# Editing an antibody Fv against a Cytophagales copper chaperone

The target is a copper chaperone from Cytophagales, possibly a single domain of it: MKIIKFKTNIESEEALTKVASYLDKEESISRWHVDTESKDKLLSVSGTDLDPHRIENVVQQAGYKAEIIRVVGIGGKDL

The starting Fv, with heavy (H:) and light (L:) chains each numbered sequentially, is: VH: QITLKESGPTLVKPTQTLTLTCTFSGFSLNTDGVFLSWIRQPPGKALEWLALIDMDNIVVNNPSLKSRLTVTKDTSKNQVVLTMTNMDPVDTATYYCARSYGSLDFDYWGQGTLVTVSS VL: DIQMTQSPSSLSTSVGDRVTITCRASQGIGSELAWYQQKPGKAPKLLIYEASKLHSGVASRFSGSGSGTDFTFTISSLQPEDVATYFCQQLRSEPLTFGQGTKLEIK

Predicted complex (target, then binder):
């Protein structure tokens, strides 16, 4: 299992609603959460075979931005 | 210097709700890549992972227990709380909190607390 | 759920012997596997992460290997302080699951 963190501009309830309609359709995503109280509006995503670029593209399709900042899981202690 | 300690009741009656607190020191959940998990071990049996939480409020639960588990945190107190509803004698176990960093293996563990569910 | 099956369930051997414990996953987990030592009445201690990487402060006589479904844990020369239960854990998918353990004793 990996948990990937993204810096985003998802800061409003309207933004969350739009992003949810896209992320909830992604079969590779087990859980996701946006911390709208953080300065970077961190999106956390968990799953088995996550593709960070696909997740970035899905967030962009919803009209927002995501930039990968951390991977937790295999290889995560090496970063 | 890193320590974790579980606290809460040691005896619970069937159907009651269990609330356990993990109090930790030597690290903060506000550190990137840090996770805190709850794991239990029934006497003489394998460990069972219950849930994890991190600084960004992602919570991942064991699906078999999802409807019974709530995990919350208070980062100002260095505490994570497990709530488990509808306790049954089969839930008798030693309950641990444990830390992960960078990957999801557990590098530091609390001493554990035995919770007995009995009439 | 991914089931983890360890072999043997118990082992009795002599100080200085090579110890080998295996762990099999019910489906492929890549290298997403950890090994733990647990002494009676104590919390587990992490020995190996990512199937083969030695955790900081762990003695070099401990090692791990394997990928996919079949994994091996080895103690190159058994010491008296190594009497414990050893178990693997998969980190591939939720729920994170553990092997049932291998109890190691000295004869």

Every structure here, and every gain, loss or neutral effect, is a computational estimate rather than a measurement.

## Step 1: L:R92I

L:Arg92 forms a salt bridge with target Asp49, rests against Thr48 and shares a backbone hydrogen bond with Met1. What does L:R92I do?

It is predicted to be damaging, so the starting design remains the baseline. No reliable pose emerges, but isoleucine cannot pair with Asp49, which may explain the loss.

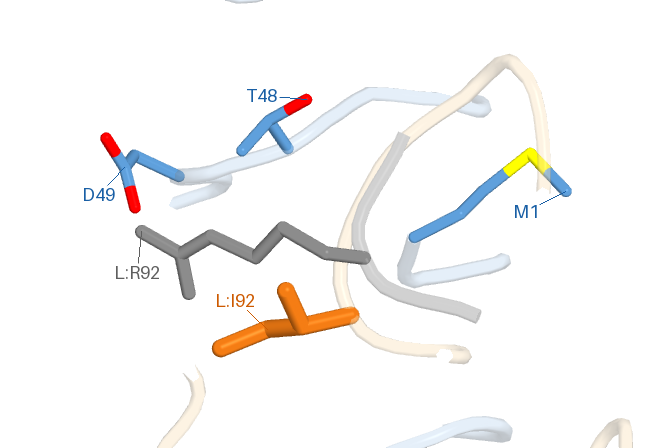
L:R92I with target Met1, Thr48 and Asp49, showing the old side chain in gray, the new in orange and the target's residues in blue. Each close-up shows one of several predicted models, with close polar atoms joined by dashes; only those that persist from model to model count as bonds in the text.

## Step 2: L:E32Y

How does L:E32Y fare, given that L:Glu32 touches target Ile74 and hydrogen-bonds to the Met1 backbone?

The edit is predicted to be damaging and is dropped. The variant's placement is uncertain; an acid may suit the target's amino terminus better than a bulky ring.

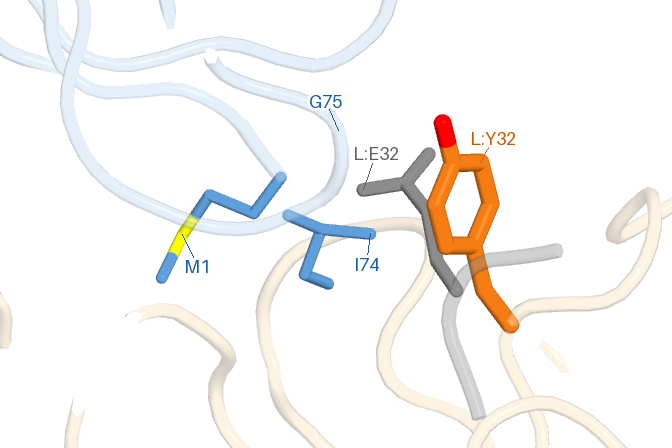
L:E32Y with target Met1, Ile74 and Gly75.

## Step 3: H:D56Q

H:Asp56 pairs with target Lys5 but lies near the similarly charged Asp35. What follows from H:D56Q?

This edit is predicted to be advantageous and enters the baseline. H:Gln56 hydrogen-bonds to Lys5, makes a backbone hydrogen bond to His33 and lies against Asp35 and Leu42. In this pose, the neutral amide probably relieves repulsion while still holding the lysine.

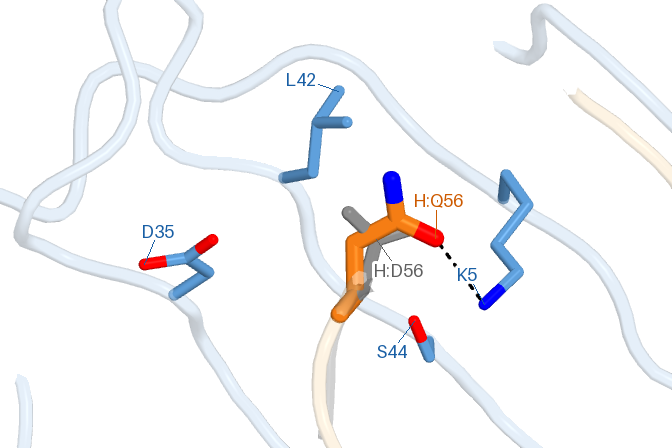
H:D56Q with target Lys5, Asp35, Leu42 and Ser44.

## Step 4: H:Y101A

H:Tyr101 only grazes target Lys77. Does H:Y101A matter?

It is predicted to be tolerated, with little change, and the baseline keeps tyrosine. Alanine grazes Lys77 too, suggesting that the ring adds little to the interface.

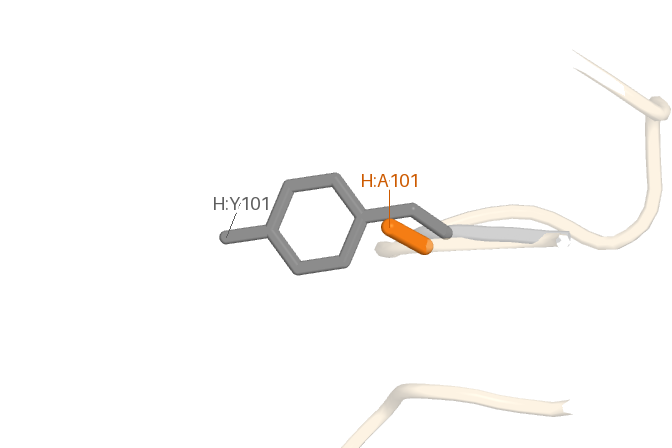
H:Y101A, with no target residue near enough to draw.

## Step 5: H:D54E

H:Asp54 makes a salt bridge with target Lys5. What if H:D54E lengthens the acid?

The longer side chain is predicted to be damaging, so aspartate stays. The bridge survives and H:Ile58 gains contact with target His33, so the contacts do not explain the decline.

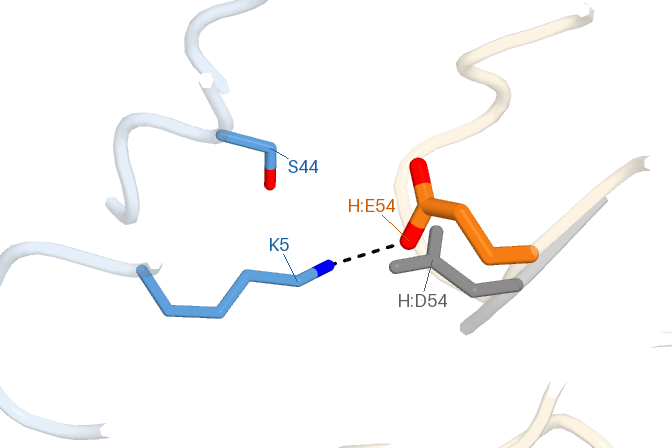
H:D54E with target Lys5 and Ser44.

## Step 6: H:D54R

What happens when H:D54R reverses the charge of that same partner of target Lys5?

The reversal is predicted to be severely damaging and is discarded. The complex cannot be modelled with confidence, but replacing attraction to Lys5 with repulsion is a plausible cause.

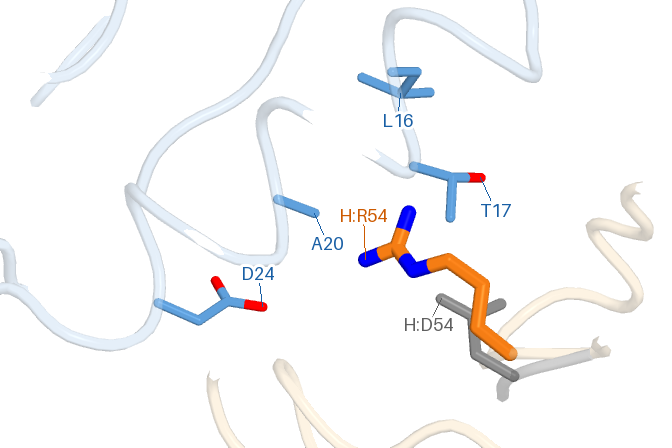
H:D54R with target Leu16, Thr17, Ala20 and Asp24, the earlier binder overlaid on the variant's pose.

## Step 7: L:E50I

L:Glu50 touches target Ile74 and hydrogen-bonds to the Gly75 backbone, while sitting near the negative Asp78. How does L:E50I compare?

It is predicted to be strongly damaging, and glutamate stays. There is no dependable pose to inspect, though losing the hydrogen bond may outweigh any relief from repulsion.

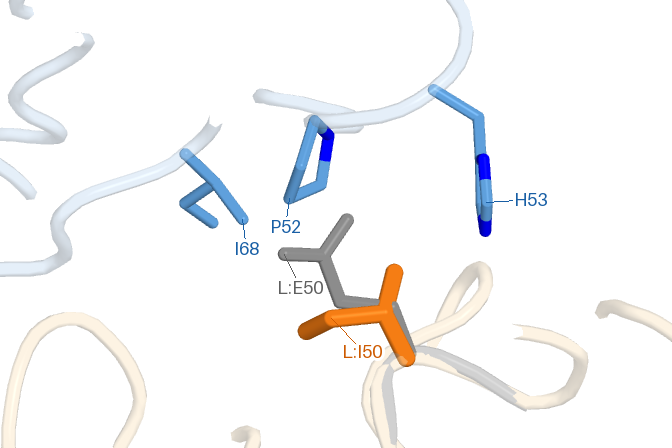
L:E50I with target Pro52, His53 and Ile68, the earlier binder overlaid on the variant's pose.

## Step 8: H:S103E

H:Ser103 lies against target Gly73 and Lys77, hydrogen-bonding to the latter. What comes of H:S103E?

The acid is predicted to be tolerated, without enough difference to change the baseline. It contacts Gly73, Ile74, Gly76 and Lys77 and hydrogen-bonds to the Gly75 backbone instead. Meanwhile L:Glu94 loses its salt bridge with target Arg31, so gains and losses may cancel.

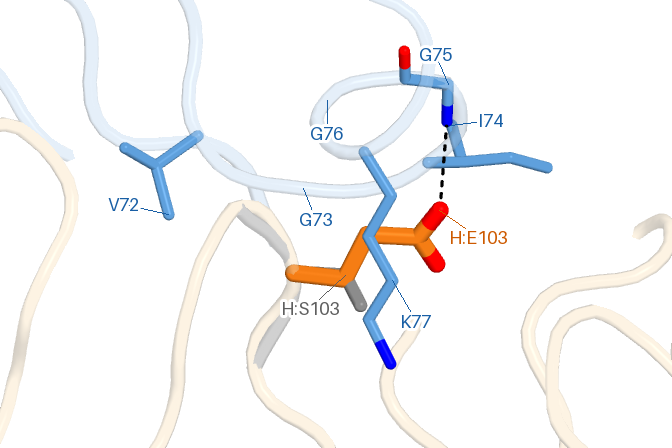
H:S103E with target Val72 through Lys77.

## Step 9: L:L96E

L:Leu96 makes only glancing contact with target Met1. What is the effect of L:L96E?

Glutamate here is predicted to be damaging and is not kept. Contact with Met1 remains faint, and the bridge from L:Glu94 to target Arg31 disappears. Step 8 loses that bridge without harm, so the cost may instead come from putting a charge in a hydrophobic position.

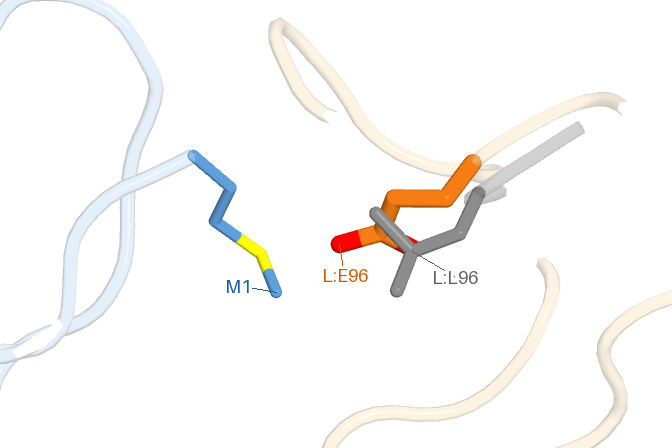
L:L96E with target Met1.

## Step 10: H:I58M

H:Ile58 rests on Ser44, in a target strand. What does H:I58M bring?

Methionine is predicted to be tolerated, leaving the baseline as it is. It reaches target Arg31, His33 and Ser46 as well as Ser44, but the cost of ordering a flexible chain may offset the wider contact.

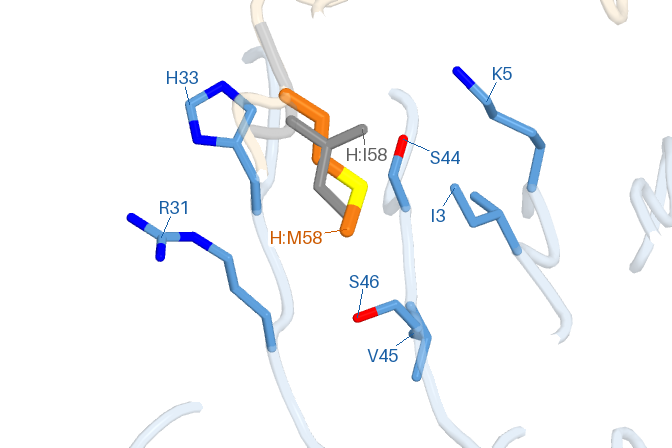
H:I58M with target Ile3, Lys5, Arg31, His33, Ser44, Val45 and Ser46.

## Step 11: H:I58F

And what if H:I58F replaces that isoleucine over target Ser44?

Phenylalanine is predicted to be advantageous and joins the baseline. It covers target Ile3, Arg31, Trp32, His33, Ser44 and Ser46. Elsewhere, L:Glu94 trades its Arg31 bridge for contact with Met1, and H:Lys66 no longer sits near the positive Arg31. A rigid, flat ring probably fits the face of these strands better than isoleucine or methionine.

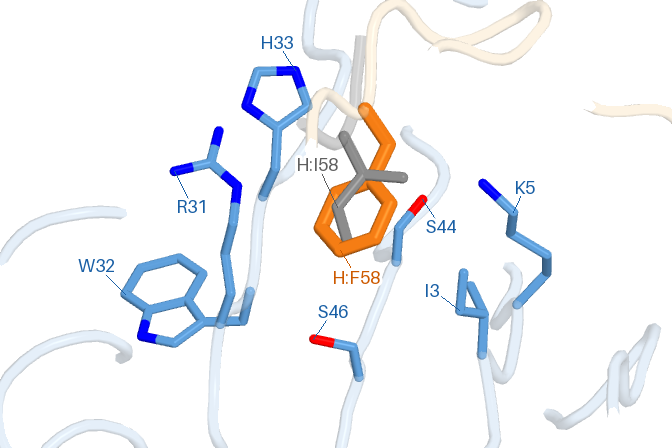
H:I58F with target Ile3, Lys5, Arg31, Trp32, His33, Ser44 and Ser46.

## Step 12: H:V59E and H:S103F

H:Val59 makes a backbone hydrogen bond to target Arg31, and H:Ser103 touches Gly73 and Lys77. How do H:V59E and H:S103F fare together?

The pair is predicted to be severely damaging, and neither is kept. H:Glu59 retains the backbone bond, but H:Phe103 merely brushes Gly76, and H:Asp105 and L:Tyr49 lose their hold on Lys77. The ring may displace the target's tail, though neither edit can be blamed alone.

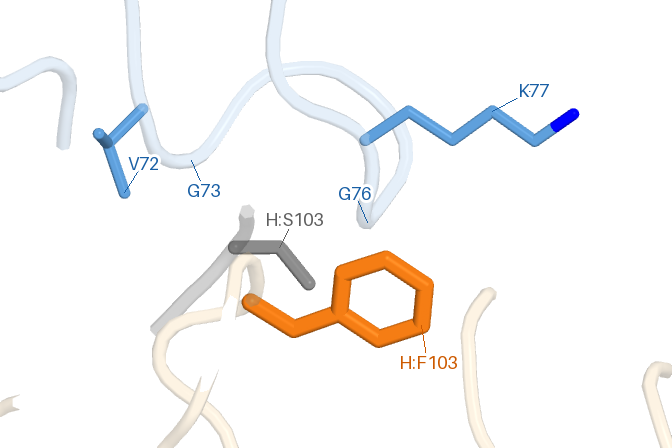
H:S103F with target Val72, Gly73, Gly76 and Lys77.

## Step 13: H:D54Y and L:E50A

H:Asp54 pairs with target Lys5, while L:Glu50 engages Ile74 and the Gly75 backbone. What results from H:D54Y with L:E50A?

Together they are predicted to be strongly damaging, and the baseline stands. H:Tyr54 leans on Ile3 and Lys5 without a salt bridge, L:Ala50 scarcely reaches Gly75, and H:Gln56 loses its Lys5 hydrogen bond and Leu42 contact. The lost polar interactions probably matter, but each edit's share is unknown.

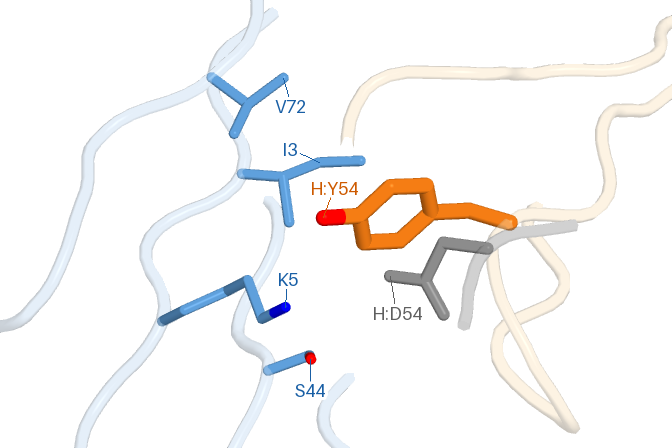
H:D54Y with target Ile3, Lys5, Ser44 and Val72.

## Step 14: H:Q56D and H:D105G

H:Gln56 hydrogen-bonds to target Lys5 and His33 and touches Asp35 and Leu42; H:Asp105 forms a salt bridge with Lys77. What do H:Q56D and H:D105G do?

This combination is predicted to be highly advantageous and becomes the baseline. The pose shifts: H:Asp56 pairs with Lys5 and Arg70 and touches Leu42, while H:Gly105 has no lasting target contact. H:Phe35 gains Ile74, H:Phe58 gains Val45, and the backbone bond of H:Gly102 moves from Gly73 to Gly75.

Glycine may permit a pose in which Arg70 rewards an acid at H:56. That would reconcile this result with step 3, but the glycine edit is never tested alone.

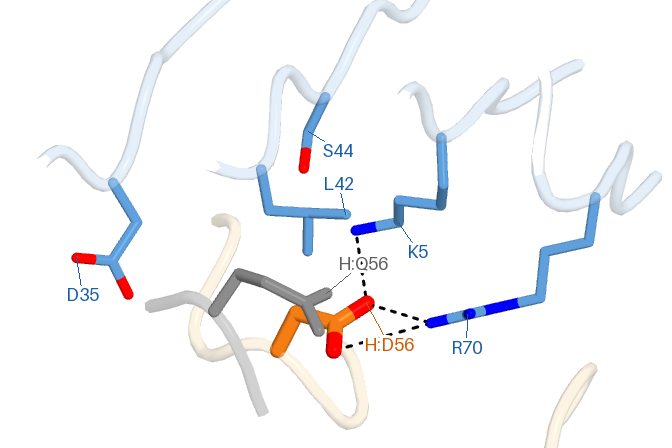
H:Q56D with target Lys5, Asp35, Leu42, Ser44 and Arg70.

## Step 15: H:V60I

H:Val60 lightly brushes target Arg31 and Ser46. Does H:V60I make a difference?

The edit is predicted to be tolerated, with no clear gain, so valine stays. Isoleucine reaches target Ile3, perhaps balancing the hydrogen bonds lost from L:Ser93 to Thr48 and from L:Glu94 to Ser30 and Gly47.

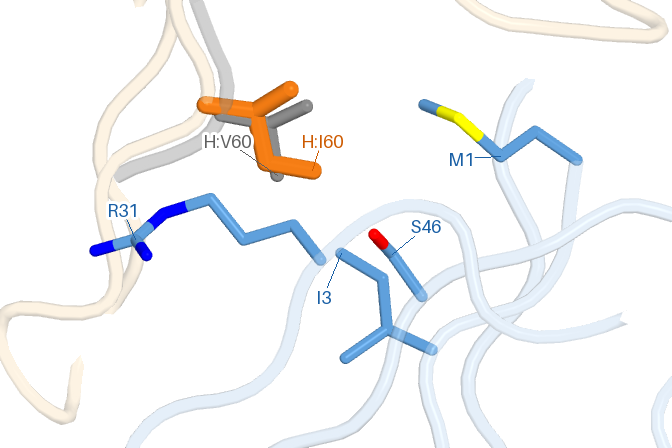
H:V60I with target Met1, Ile3, Arg31 and Ser46.

## Step 16: L:S93G

What happens when L:S93G replaces a serine that hydrogen-bonds to target Thr48?

Glycine is predicted to be tolerated, and the baseline is unchanged. It only skims Met1 and Thr48. L:Leu96 gains contact with Met1, while L:Glu32, L:Arg92 and L:Glu94 each give up an interaction. The serine's hydrogen bond appears dispensable.

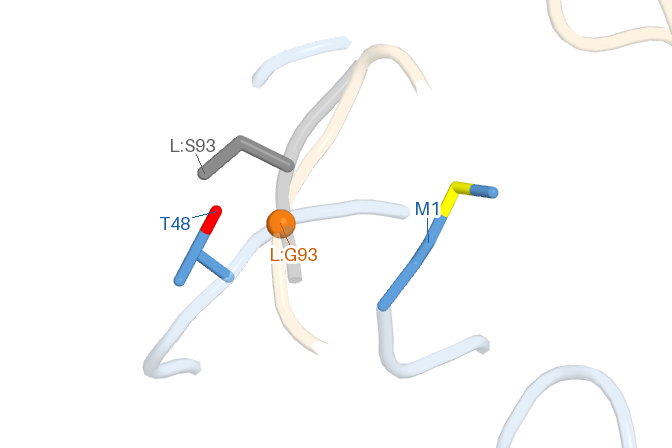
L:S93G with target Met1 and Thr48.

## Step 17: H:G102T and L:S31N

H:Gly102 shares a backbone hydrogen bond with target Gly75, which L:Ser31 just grazes. How do H:G102T and L:S31N compare?

Jointly they are predicted to be tolerated, but they are not carried forward. H:Thr102 only brushes Gly73, Ile74 and Gly75, and L:Asn31 makes no consistent contact, suggesting that this backbone bond is not essential.

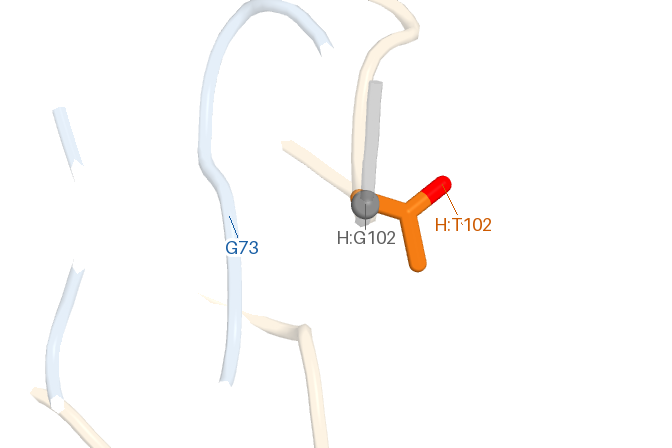
H:G102T with target Gly73.

## Step 18: H:F35L and L:S93W

H:Phe35 sits against target Ile3, Val72 and Ile74, and L:Ser93 hydrogen-bonds to Thr48. What follows from H:F35L with L:S93W?

The pair is predicted to be advantageous and enters the baseline. H:Leu35 keeps Ile3 and Val72, and L:Trp93 lies against Thr48. The hydrogen bonds from H:Gly102 to Gly75 and from L:Glu32 to Met1 disappear. Better packing may compensate, but neither edit can take sole credit.

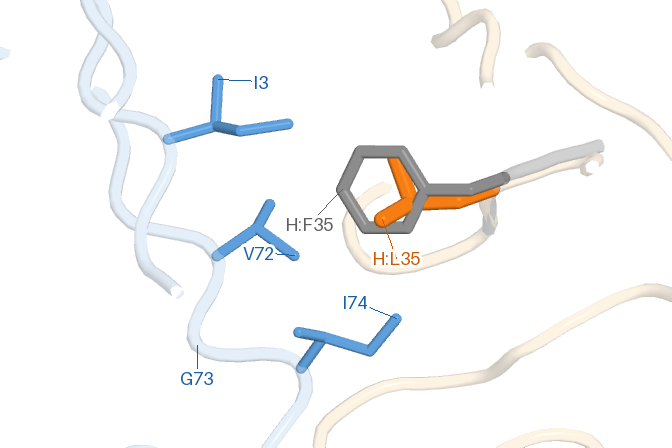
H:F35L with target Ile3, Val72, Gly73 and Ile74.

## The resulting design and the target's preferences

The best design overall is that of step 18, differing from the start by H:F35L, H:I58F, H:D105G and L:S93W. Together these edits are predicted to be highly advantageous, and the interface is modelled with confidence.

Its sequence is: VH: QITLKESGPTLVKPTQTLTLTCTFSGFSLNTDGVLLSWIRQPPGKALEWLALIDMDNFVVNNPSLKSRLTVTKDTSKNQVVLTMTNMDPVDTATYYCARSYGSLGFDYWGQGTLVTVSS VL: DIQMTQSPSSLSTSVGDRVTITCRASQGIGSELAWYQQKPGKAPKLLIYEASKLHSGVASRFSGSGSGTDFTFTISSLQPEDVATYFCQQLRWEPLTFGQGTKLEIK

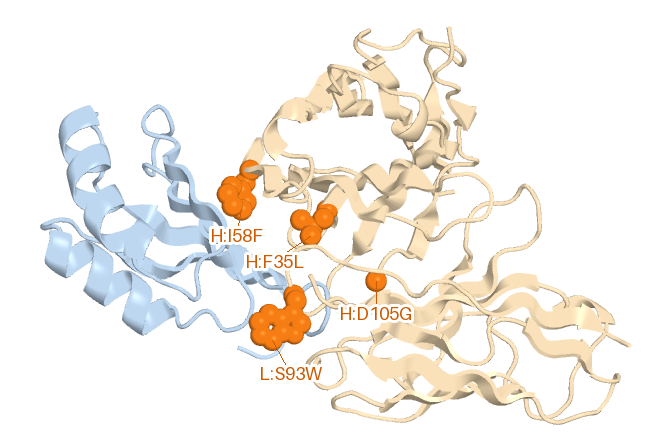
The whole final complex, with the target in pale blue, the binder in pale orange and side chains that differ from the start as orange spheres.

On the target's strands, the predictions favor an aromatic ring at H:58, spanning Ile3, Arg31 to His33 and Ser44 to Ser46, alongside a hydrophobic residue at H:35 against Ile3 and Val72. They also favor matched charges: a short acid at H:54 for Lys5, and arginine at L:92 for Asp49. The preference at H:56 appears to depend on the pose, with glutamine suiting the vicinity of Asp35, and aspartate favored when it accompanies H:Gly105 and reaches Arg70.

On the target's loops, the favored design holds Met1 through the backbones of L:Leu91 and L:Arg92, covers Thr48 with L:Trp93, and hydrogen-bonds to Gly47 and the nearby strand residues Ser30 and Ser46 through L:Glu94. Positions H:60, H:101 and H:102 appear more forgiving.

The predictions argue against lengthening or reversing the acid at H:54, putting isoleucine at L:92 or placing an acid at L:96. In the earlier pose, they also disfavor tyrosine at L:32, nonpolar residues at L:50, and H:Glu59 combined with H:Phe103.